# A nanobody against a putative pterin-4-alpha-carbinolamine dehydratase

The target was a putative pterin-4-alpha-carbinolamine dehydratase from Planctomycetota.

Target sequence: MAKKPTRPAAGSGPSKAAAAPSAPTSAGGNHAPVISDAEIETRLTTMPEWGHVGEALQRTFIFPDFVKAMTFVDRVAEEAEKAQHHPDILIRYNKVTMTLSTHDSGGITQKDFDLAQAMDRLA

Starting nanobody, numbered sequentially rather than by an antibody scheme: QWQLVESGGGLVQAGGSLRLSCTASGFTFSNFYLGWYRQTAGNEREWVAFITIRGRTYYADSVKGRFTISRDNAKNTVYLQMNSLKPEDTAVYYCAAIRVNSFDDSWGQGTPVTVSS

Predicted starting complex, target first:
Amino acid sequence: MAKKPTRPAAGSGPSKAAAAPSAPTSAGGNHAPVISDAEIETRLTTMPEWGHVGEALQRTFIFPDFVKAMTFVDRVAEEAEKAQHHPDILIRYNKVTMTLSTHDSGGITQKDFDLAQAMDRLA
Amino acid sequence: QWQLVESGGGLVQAGGSLRLSCTASGFTFSNFYLGWYRQTAGNEREWVAFITIRGRTYYADSVKGRFTISRDNAKNTVYLQMNSLKPEDTAVYYCAAIRVNSFDDSWGQGTPVTVSS
């Protein structure tokens, strides 16, 4: 199944969006509220291993070997499936980089923070 | 100048115990993953015990139940308690401090441990 493999060339800016944040609708999916940059910075003071990179939260976890790294990834997969919210996962031998954003909302939401905290409990 | 210094190695009879210590100077452990590794002649260095920034521990199968890693960030020290030692535990033991955004892991000089039968 072919997803569009490329992001638009930095796209077309969000000149639209702003229009009318009226009552929530299910058309086009549910959109958790995007958290402001100021609030993100405040929350990250209690999560110092996480960084704000672009429009995402990112952390790299380190394990003693590949098997331990993959065990962590499997546990994260269970939490992500329960939450119906999934990270980008980069695995480099014993290092696992987790990247979290909420594409439907166009930024970072509470879903990203909830999963980040779950990952911290599993690490 | 960053340094890690191991101590506590030596000669011990099988079934005995040793406690290794590794102290950092020039940096603090609080944001580091810490590990103990060992190396025998002609072989690559292998991890033995590992402790994360938040204190979760991992052990190689060969030492699980016998070895305990712990960290004391206030003293910049990581420990390896080795109980029920076997001749196969004979090696040079190294501590390592590892951080996420560095290609430059910090290693100690090694402390020899010999377990006689």
């Amino acid at each position: 199944m072919a997803k569009k493999p490329t992001r638009p060339a930095a796209g077309s800016g969000p000149s639209k969006a702003a229009a009318a944040p009226s009552a929530p609708t299910s058309a086009g999916g549910n959109h958790a509220p995007v958290i402001s940059d100021a609030e993100i910075e405040t929350r990250l003071t209690t999560m110092p291993e996480w960084g704000h990179v672009g429009e995402a939260l990112q952390r790299t976890f380190i394990f003693p070997d590949f098997v331990k790294a993959m065990t962590f990834v499997d546990r994260v997969a269970e939490e992500a499936e329960k939450a119906q919210h999934h990270p980008d996962i980069l695995i480099r031998y014993n290092k696992v980089t987790m990247t979290l954003s909420t594409h439907d909302s166009g930024g970072i939401t509470q879903k990203d923070f909830d999963l980040a905290q779950a990952m911290d409990r599993l690490a | 100048q960053w340094q890690l210094v191991e101590s506590g190695g030596g000669l011990v009879q099988a079934g005995g115990s040793l406690r290794l210590s590794c102290t950092a100077s020039g940096f603090t452990f609080s944001n580091f993953y810490l590990g103990w590794y060992r190396q025998t002649a002609g072989n690559e260095r292998e991890w033995v015990a590992f402790i994360t920034i938040r204190g979760r521990t991992y052990y190689a199968d060969s030492v699980k139940g016998r070895f305990t890693i712990s960290r004391d960030n206030a003293k910049n020290t990581v420990y390896l308690q080795m109980n029920s030692l076997k001749p196969e535990d004979t090696a040079v033991y190294y501590c390592a401090a590892i951080r996420v955004n560095s290609f430059d892991d910090s290693w100690g000089q090694g402390t020899p441990v010999t377990v006689s039968s």

Every structure and outcome here reflects a computed view of the interface, not a laboratory measurement.

## CDR2 and its neighbours

Of the starting nanobody and its R54G+Y58W variant, the starting nanobody was predicted to be the better binder by far, and it remained the working design. Binder R54 had formed salt bridges with target E49 and D120, while binder Y58 lay against target F63, P64 and K68. The variant could not be placed reliably. Glycine cannot supply those charge pairs, a plausible cause, although this design did not separate the substitutions.

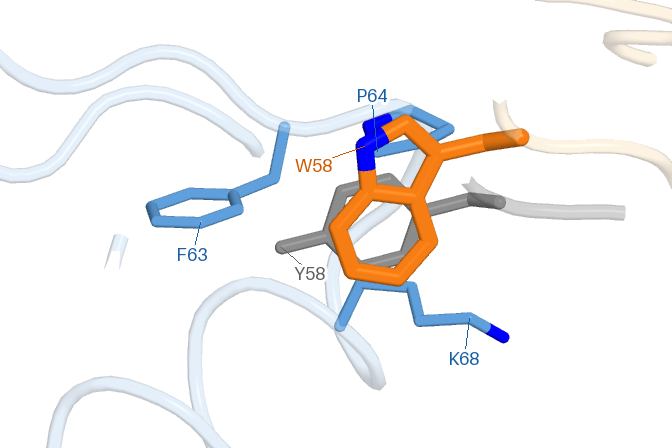
Y58W beside target F63, P64 and K68, with the old side chain gray, the new one orange and target residues blue. The close-ups each come from a single predicted structure, whose polar contacts are dashed; the text follows the consensus of the predictions, so the two can differ.

The complex with the Y33R+F50D+S102D variant was modelled as much less tight than that of the working design, and had no dependable geometry. Binder Y33 had hydrogen-bonded to target R59 and rested on I62, and binder F50 had covered target I62, F63 and P64. Binder S102 had no lasting partner. Exchanging aromatic rings for charges probably suited this largely nonpolar patch poorly.

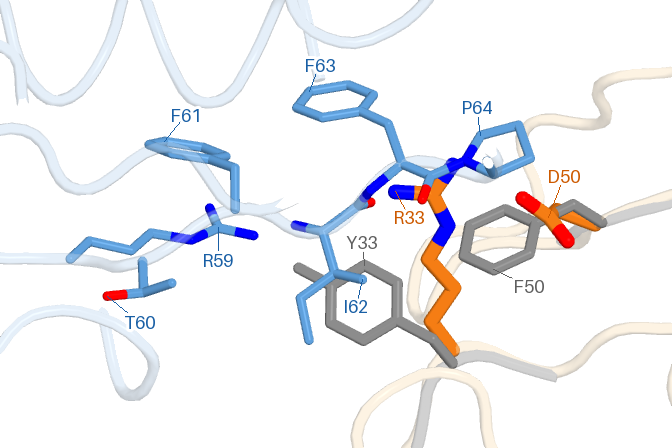
Y33R+F50D laid onto the earlier pose, with target R59 through P64.

Introducing Y58W+I98S was predicted to improve binding, and this became the working design. Binder W58 met the same target F63, P64 and K68 as the tyrosine, presumably offering a broader surface, while position 98 still only grazed target I62. The binder shifted, moving its V100 from target T60 and I62 to E49 and letting its N101 hydrogen-bond to the target backbone at E49 and T60. Neither substitution could be credited alone, but the tolerance of W58 pointed to R54G as the earlier liability.

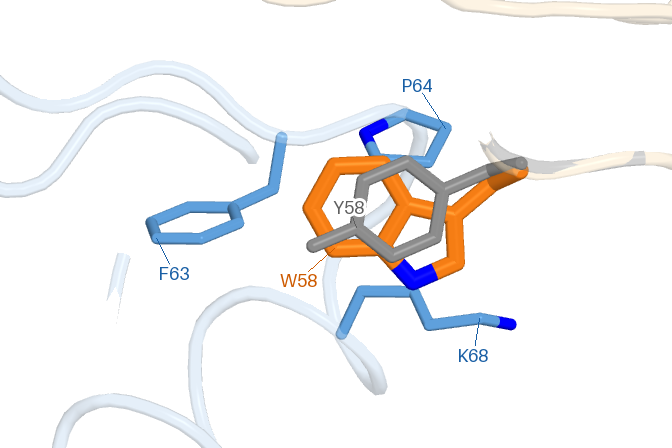
Y58W with target F63, P64 and K68, the old binder laid onto the new pose.

## CDR3 and the adjoining loops

Relative to the working design, R99W+F103W+D105F made a far poorer predicted binder, with no well-defined placement. Binder D105 had formed a salt bridge with target K95. Binder F103 had lain against target T60, R92 and K95, also bonding to K95 through its backbone, whereas binder R99 only brushed target I62. The substitutions removed the lysine's charge partner, and their bulk may have crowded the loop.

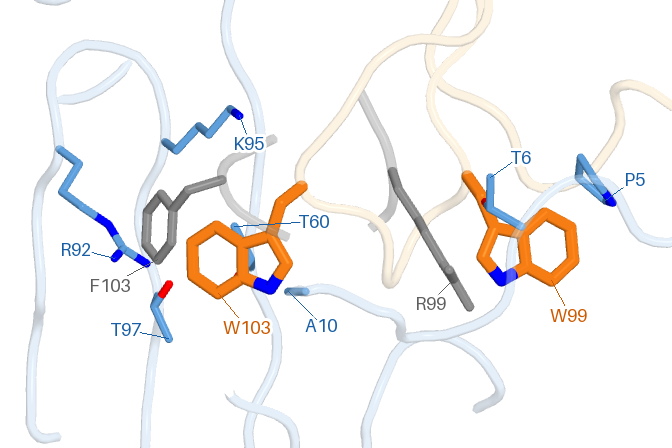
F103W and R99W among target residues including T60, R92 and K95.

The L34Q+G35S+D105I variant was expected to bind much worse, and no convincing complex emerged. Again the acid facing target K95 was lost. Binder L34 and G35 had made no consistent target contact, but such positions usually help form a nanobody's core, so polar replacements may also have disturbed the support for CDR1.

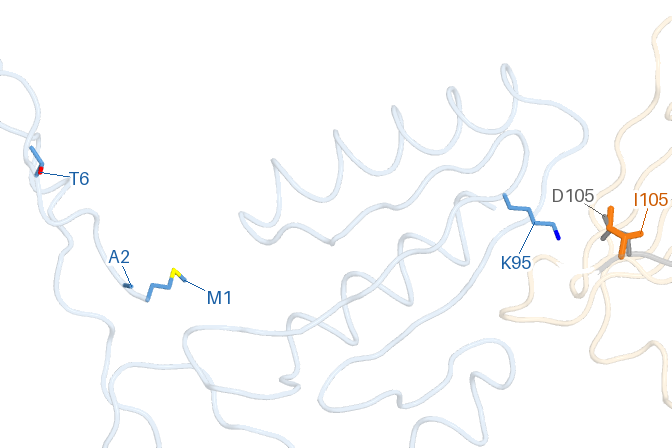
D105I with target M1, A2, T6 and K95.

Once I53T+N101W was introduced, the computed interaction weakened greatly and the binder's position became uncertain. Binder I53 had only skimmed target E49, while binder N101 had hydrogen-bonded to the target backbone at E49 and T60. Those bonds may have mattered in this arrangement of CDR3, but the effect could not be assigned to either substitution.

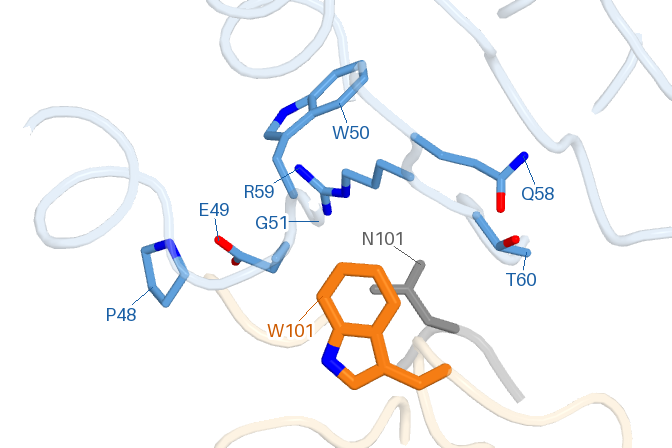
N101W with target residues including P48, E49, R59 and T60.

Between the working design and the Y33D+I53R variant, the prediction strongly favored the working design. In a shifted pose, binder R53 lay against target E49 and binder S98 against target I62. Binder D33, however, lost the tyrosine's hydrogen bond to target R59 and scarcely reached I62. A short acid apparently could not replace the ring, even with an arginine nearby.

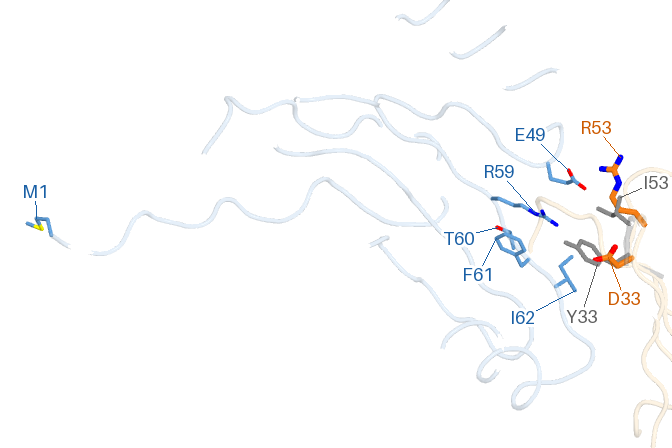
Y33D+I53R with target residues including E49, R59 and I62.

## The middle of CDR3

The V100Y+F103P variant formed a looser predicted complex than the working design. The binder moved, and its Y100 lay on target T60, whereas the valine had met E49. Binder P103 kept only a faint contact with target K95, and binder N101 lost its bonds to the target backbone. Proline lacks both an aromatic face and a backbone NH, so it may have cost contacts directly while also bending the loop.

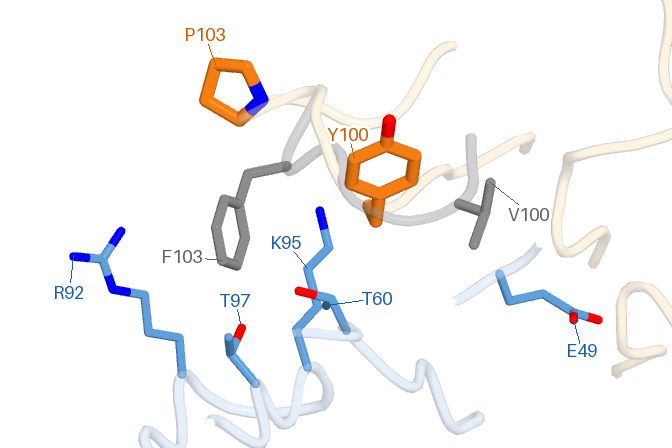
V100Y+F103P with target E49, T60, R92, K95 and T97.

With T52N+R99H+V100G, binding was predicted to improve, and all three substitutions were carried forward. The new residues made only glancing contacts: binder N52 with target A123, H99 with target I62 and K95, and G100 with target T60 and I62. As the pose shifted, binder S98 settled against target I62, but binder N101 lost its bonds to the target backbone and F103 its packing against target K95. These contacts did not explain the gain, although glycine may have allowed a more relaxed turn.

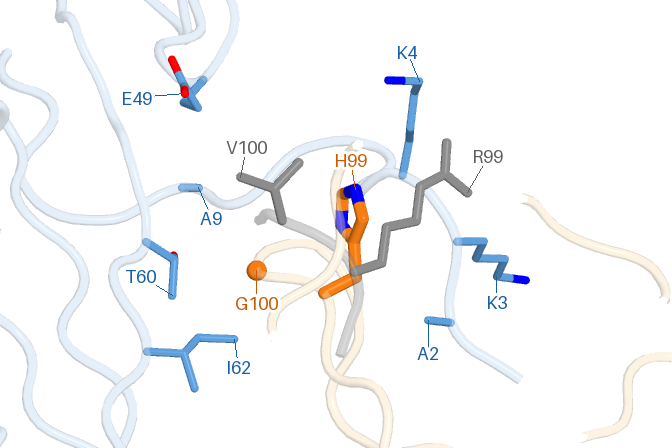
R99H and V100G with target residues including E49, T60 and I62.

Compared with this new working design, N101D+D105Y gave a much poorer modelled binder. Position 101 had no regular target partner before or after. Binder Y105 exchanged the salt bridge with target K95 for a hydrogen bond to N94, and binder S98 drew away from target I62. A neutral hydrogen bond seemed a poor substitute for the charge pair, though the new acid at 101 could also have contributed.

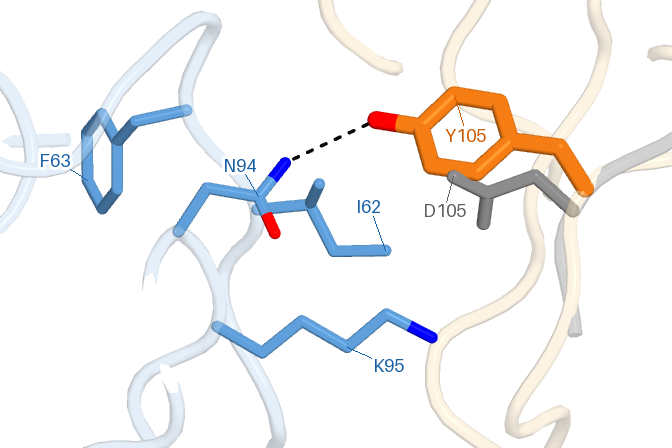
D105Y with target I62, F63, N94 and K95.

The Y33N+G100E variant was predicted to bind worse. In an altered pose, binder E100 formed a salt bridge with target R59 and leaned on T60 and I62. Binder N33 meanwhile lost the hydrogen bond to target R59 and most of the contact with I62. The added charge pair apparently fell short of replacing what the tyrosine, and perhaps the glycine, had provided.

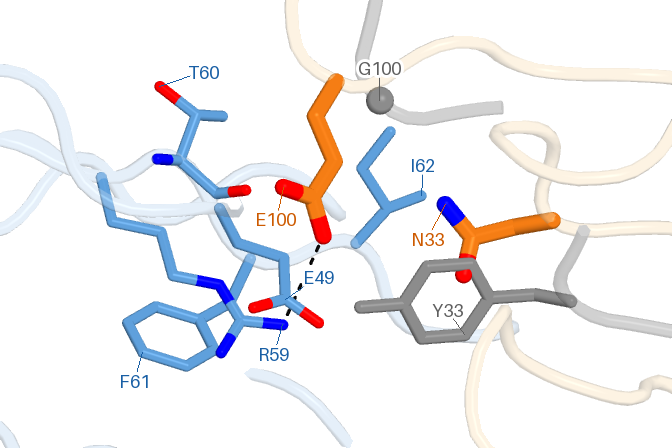
G100E and Y33N with target E49 and R59 through I62.

On introduction of N101W+F103Q, the modelled interaction strengthened, and the variant became the working design. Where the asparagine had no stable partner, binder W101 nestled against target P5, T6, R7, P8, P48 and E49. Proline rings offer good surfaces for an indole, which probably helped. Binder F32 and H99 also reached target P5, and binder Q1 met target M1.

In exchange, binder Q103 gave up the contact with target R92 and the backbone bond to K95, and binder R56 released target L122 and A123. N101W had fared badly alongside I53T, so its value seemed to depend on context, perhaps on the glycine now beside it.

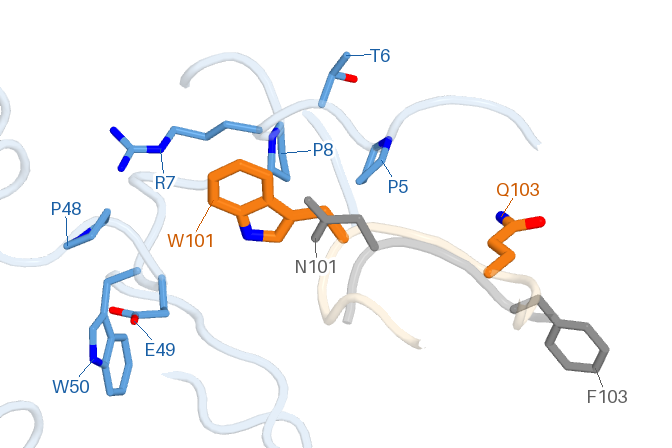
N101W+F103Q with target P5 through P8 and P48 through W50.

## The base of CDR3 and the aromatic face

Of the working design and the D105P+S106T variant, the former was by far the better predicted binder. Neither new residue held a target contact, so the salt bridge to target K95 disappeared, as did a light touch on A2. Binder S102 gained a backbone hydrogen bond to target K95, but binder W101 left target P48 and E49, and binder Q1 left target M1. Besides removing a charge, the substitutions may have reshaped the loop.

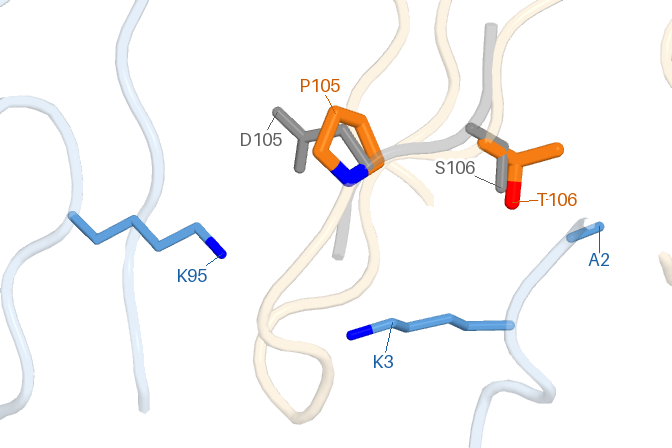
D105P+S106T with target A2, K3 and K95.

The F50L+N52D complex was computed to be far weaker than that of the working design, with no settled orientation. Binder F50 had spanned target I62, F63 and P64, and leucine, though nonpolar, lacks its flat face. Binder N52 had sat at the edge of target A123, the chain's last residue, where an acid might be repelled by the terminal carboxylate. Either could have caused the loss.

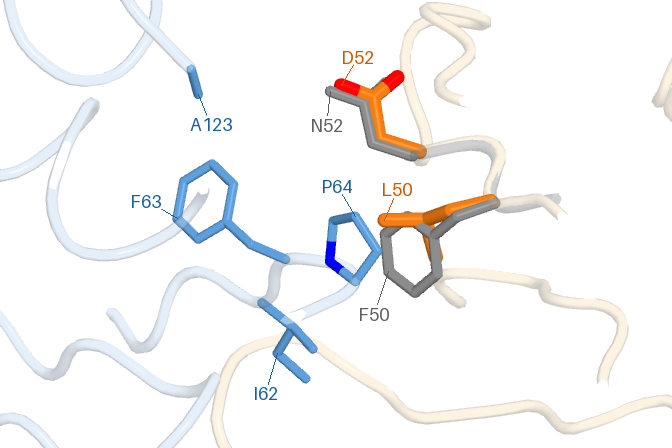
F50L+N52D laid onto the earlier pose, with target I62, F63, P64 and A123.

Introducing Y33M+R56F was expected to weaken binding sharply, and left no trustworthy model of the complex. Binder R56 now lay near the like charge of target R75, so replacing it might have eased a repulsion. Any such benefit was outweighed, plausibly because methionine at binder position 33 offered neither a hydroxyl for target R59 nor a ring for I62.

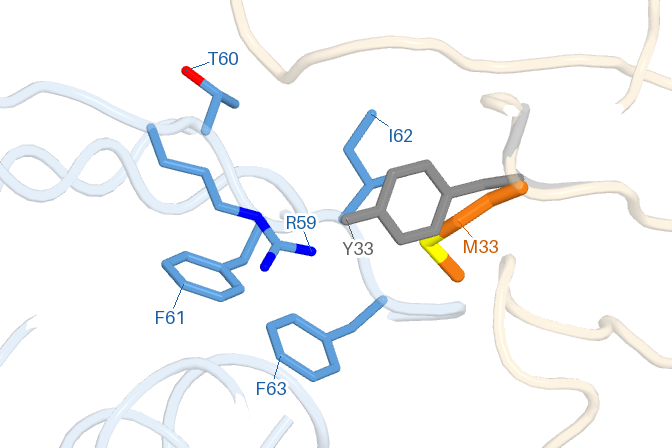
Y33M laid onto the earlier pose, with target R59 through F63.

Against the working design, F32V+I53F made a far poorer binder in the prediction. The pose changed, with binder F53 resting on target E49 and binder R56 regaining its bonds to the target backbone at L122 and A123. However, binder V32 and H99 no longer held target P5, and binder Q1 and W2 lost their packing against target M1 and A2. The hold on the target's N-terminal segment seemed worth more than the contacts gained.

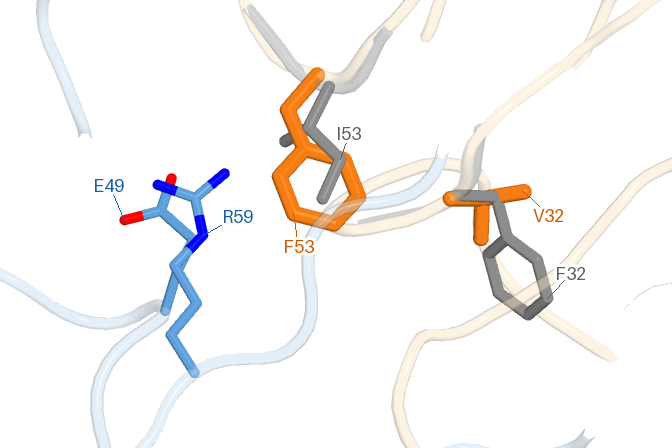
I53F and F32V with target E49 and R59, the old binder laid onto the new pose.

The G100N+D105H variant was modelled as binding much worse. Binder N100 met target T60, and the backbone of binder S102 bonded to target K95. Binder H105, however, merely brushed target N94 and made no salt bridge, while binder W101 slipped from target P48 and E49. The resemblance to the D105P design suggested that the aspartate helped position the whole loop.

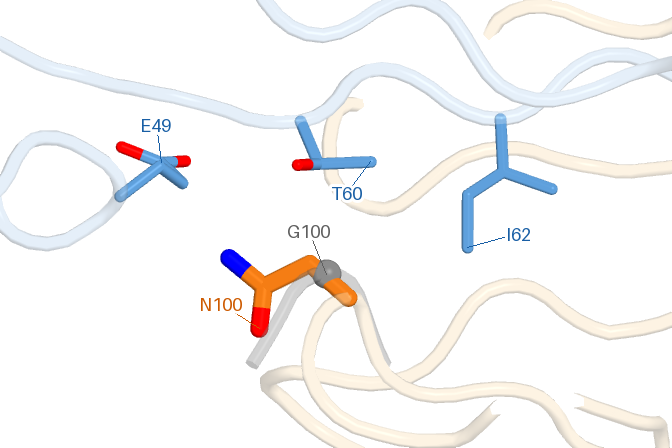
G100N with target E49, T60 and I62.

Once Y33A+G100F+W101N was introduced, the predicted interaction weakened greatly. In a shifted pose, binder A33 still met target I62 but no longer bonded to R59, and binder N101 only grazed target P8 and A9. Binder Q1, W2 and H99 lost their packing against the target's N-terminal segment. New contacts from binder F100 to target T60, and from the binder S102 backbone to target K95, apparently could not compensate.

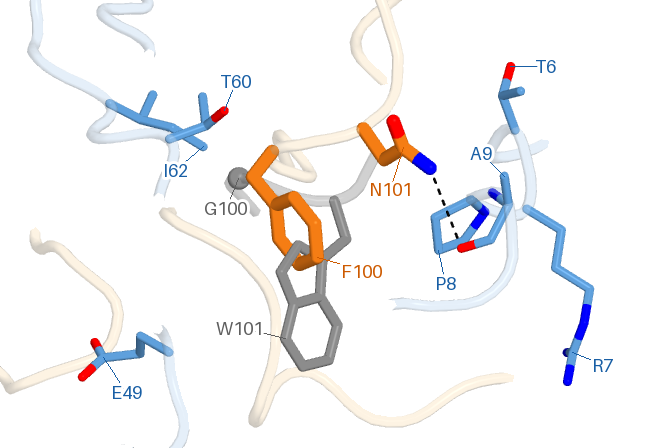
W101N and G100F with target residues including P8, A9, E49 and T60.

## The interface as a whole

The best design combined T52N+Y58W+I98S+R99H+V100G+N101W+F103Q. It was predicted to bind far better than the starting nanobody, through a confidently modelled interface.

Final sequence: QWQLVESGGGLVQAGGSLRLSCTASGFTFSNFYLGWYRQTAGNEREWVAFINIRGRTWYADSVKGRFTISRDNAKNTVYLQMNSLKPEDTAVYYCAASHGWSQDDSWGQGTPVTVSS

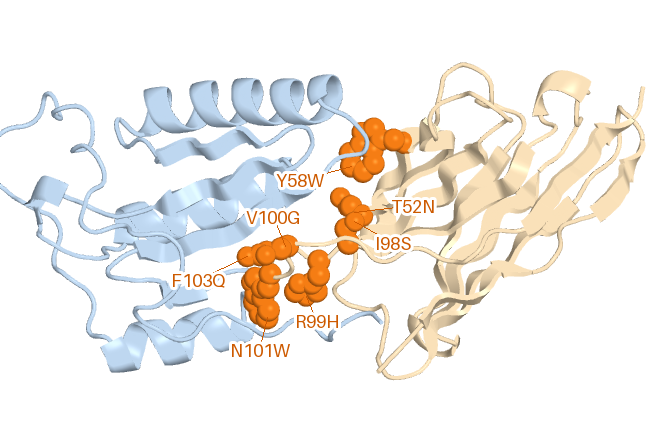
The final complex, with the target pale blue, the binder pale orange and side chains that differ from the start as orange spheres.

The predictions favored an aromatic face over target I62 through K68, formed by binder Y33, W47, F50 and W58, with Y33 also hydrogen-bonding to target R59 and W47 to target D65. In CDR3 they favored aspartate at 105 opposite target K95, glycine at 100 and, in that setting, tryptophan at 101 against target P5, P8 and P48. Binder Q1, W2, F27, F32 and H99 extended the contact along the target's N-terminal segment. Binder R54 also appeared worth keeping, although its salt bridges had given way to a hydrogen bond with the backbone of target D120.

The predictions disfavored every design that replaced binder Y33, F50 or D105, even when new contacts formed elsewhere, and every design that enlarged residue 100. Because substitutions always came in groups, these preferences remained inferences. Taken together, they favored keeping the aromatic face and the charge pair with target K95 intact, and seeking gains in the middle of CDR3.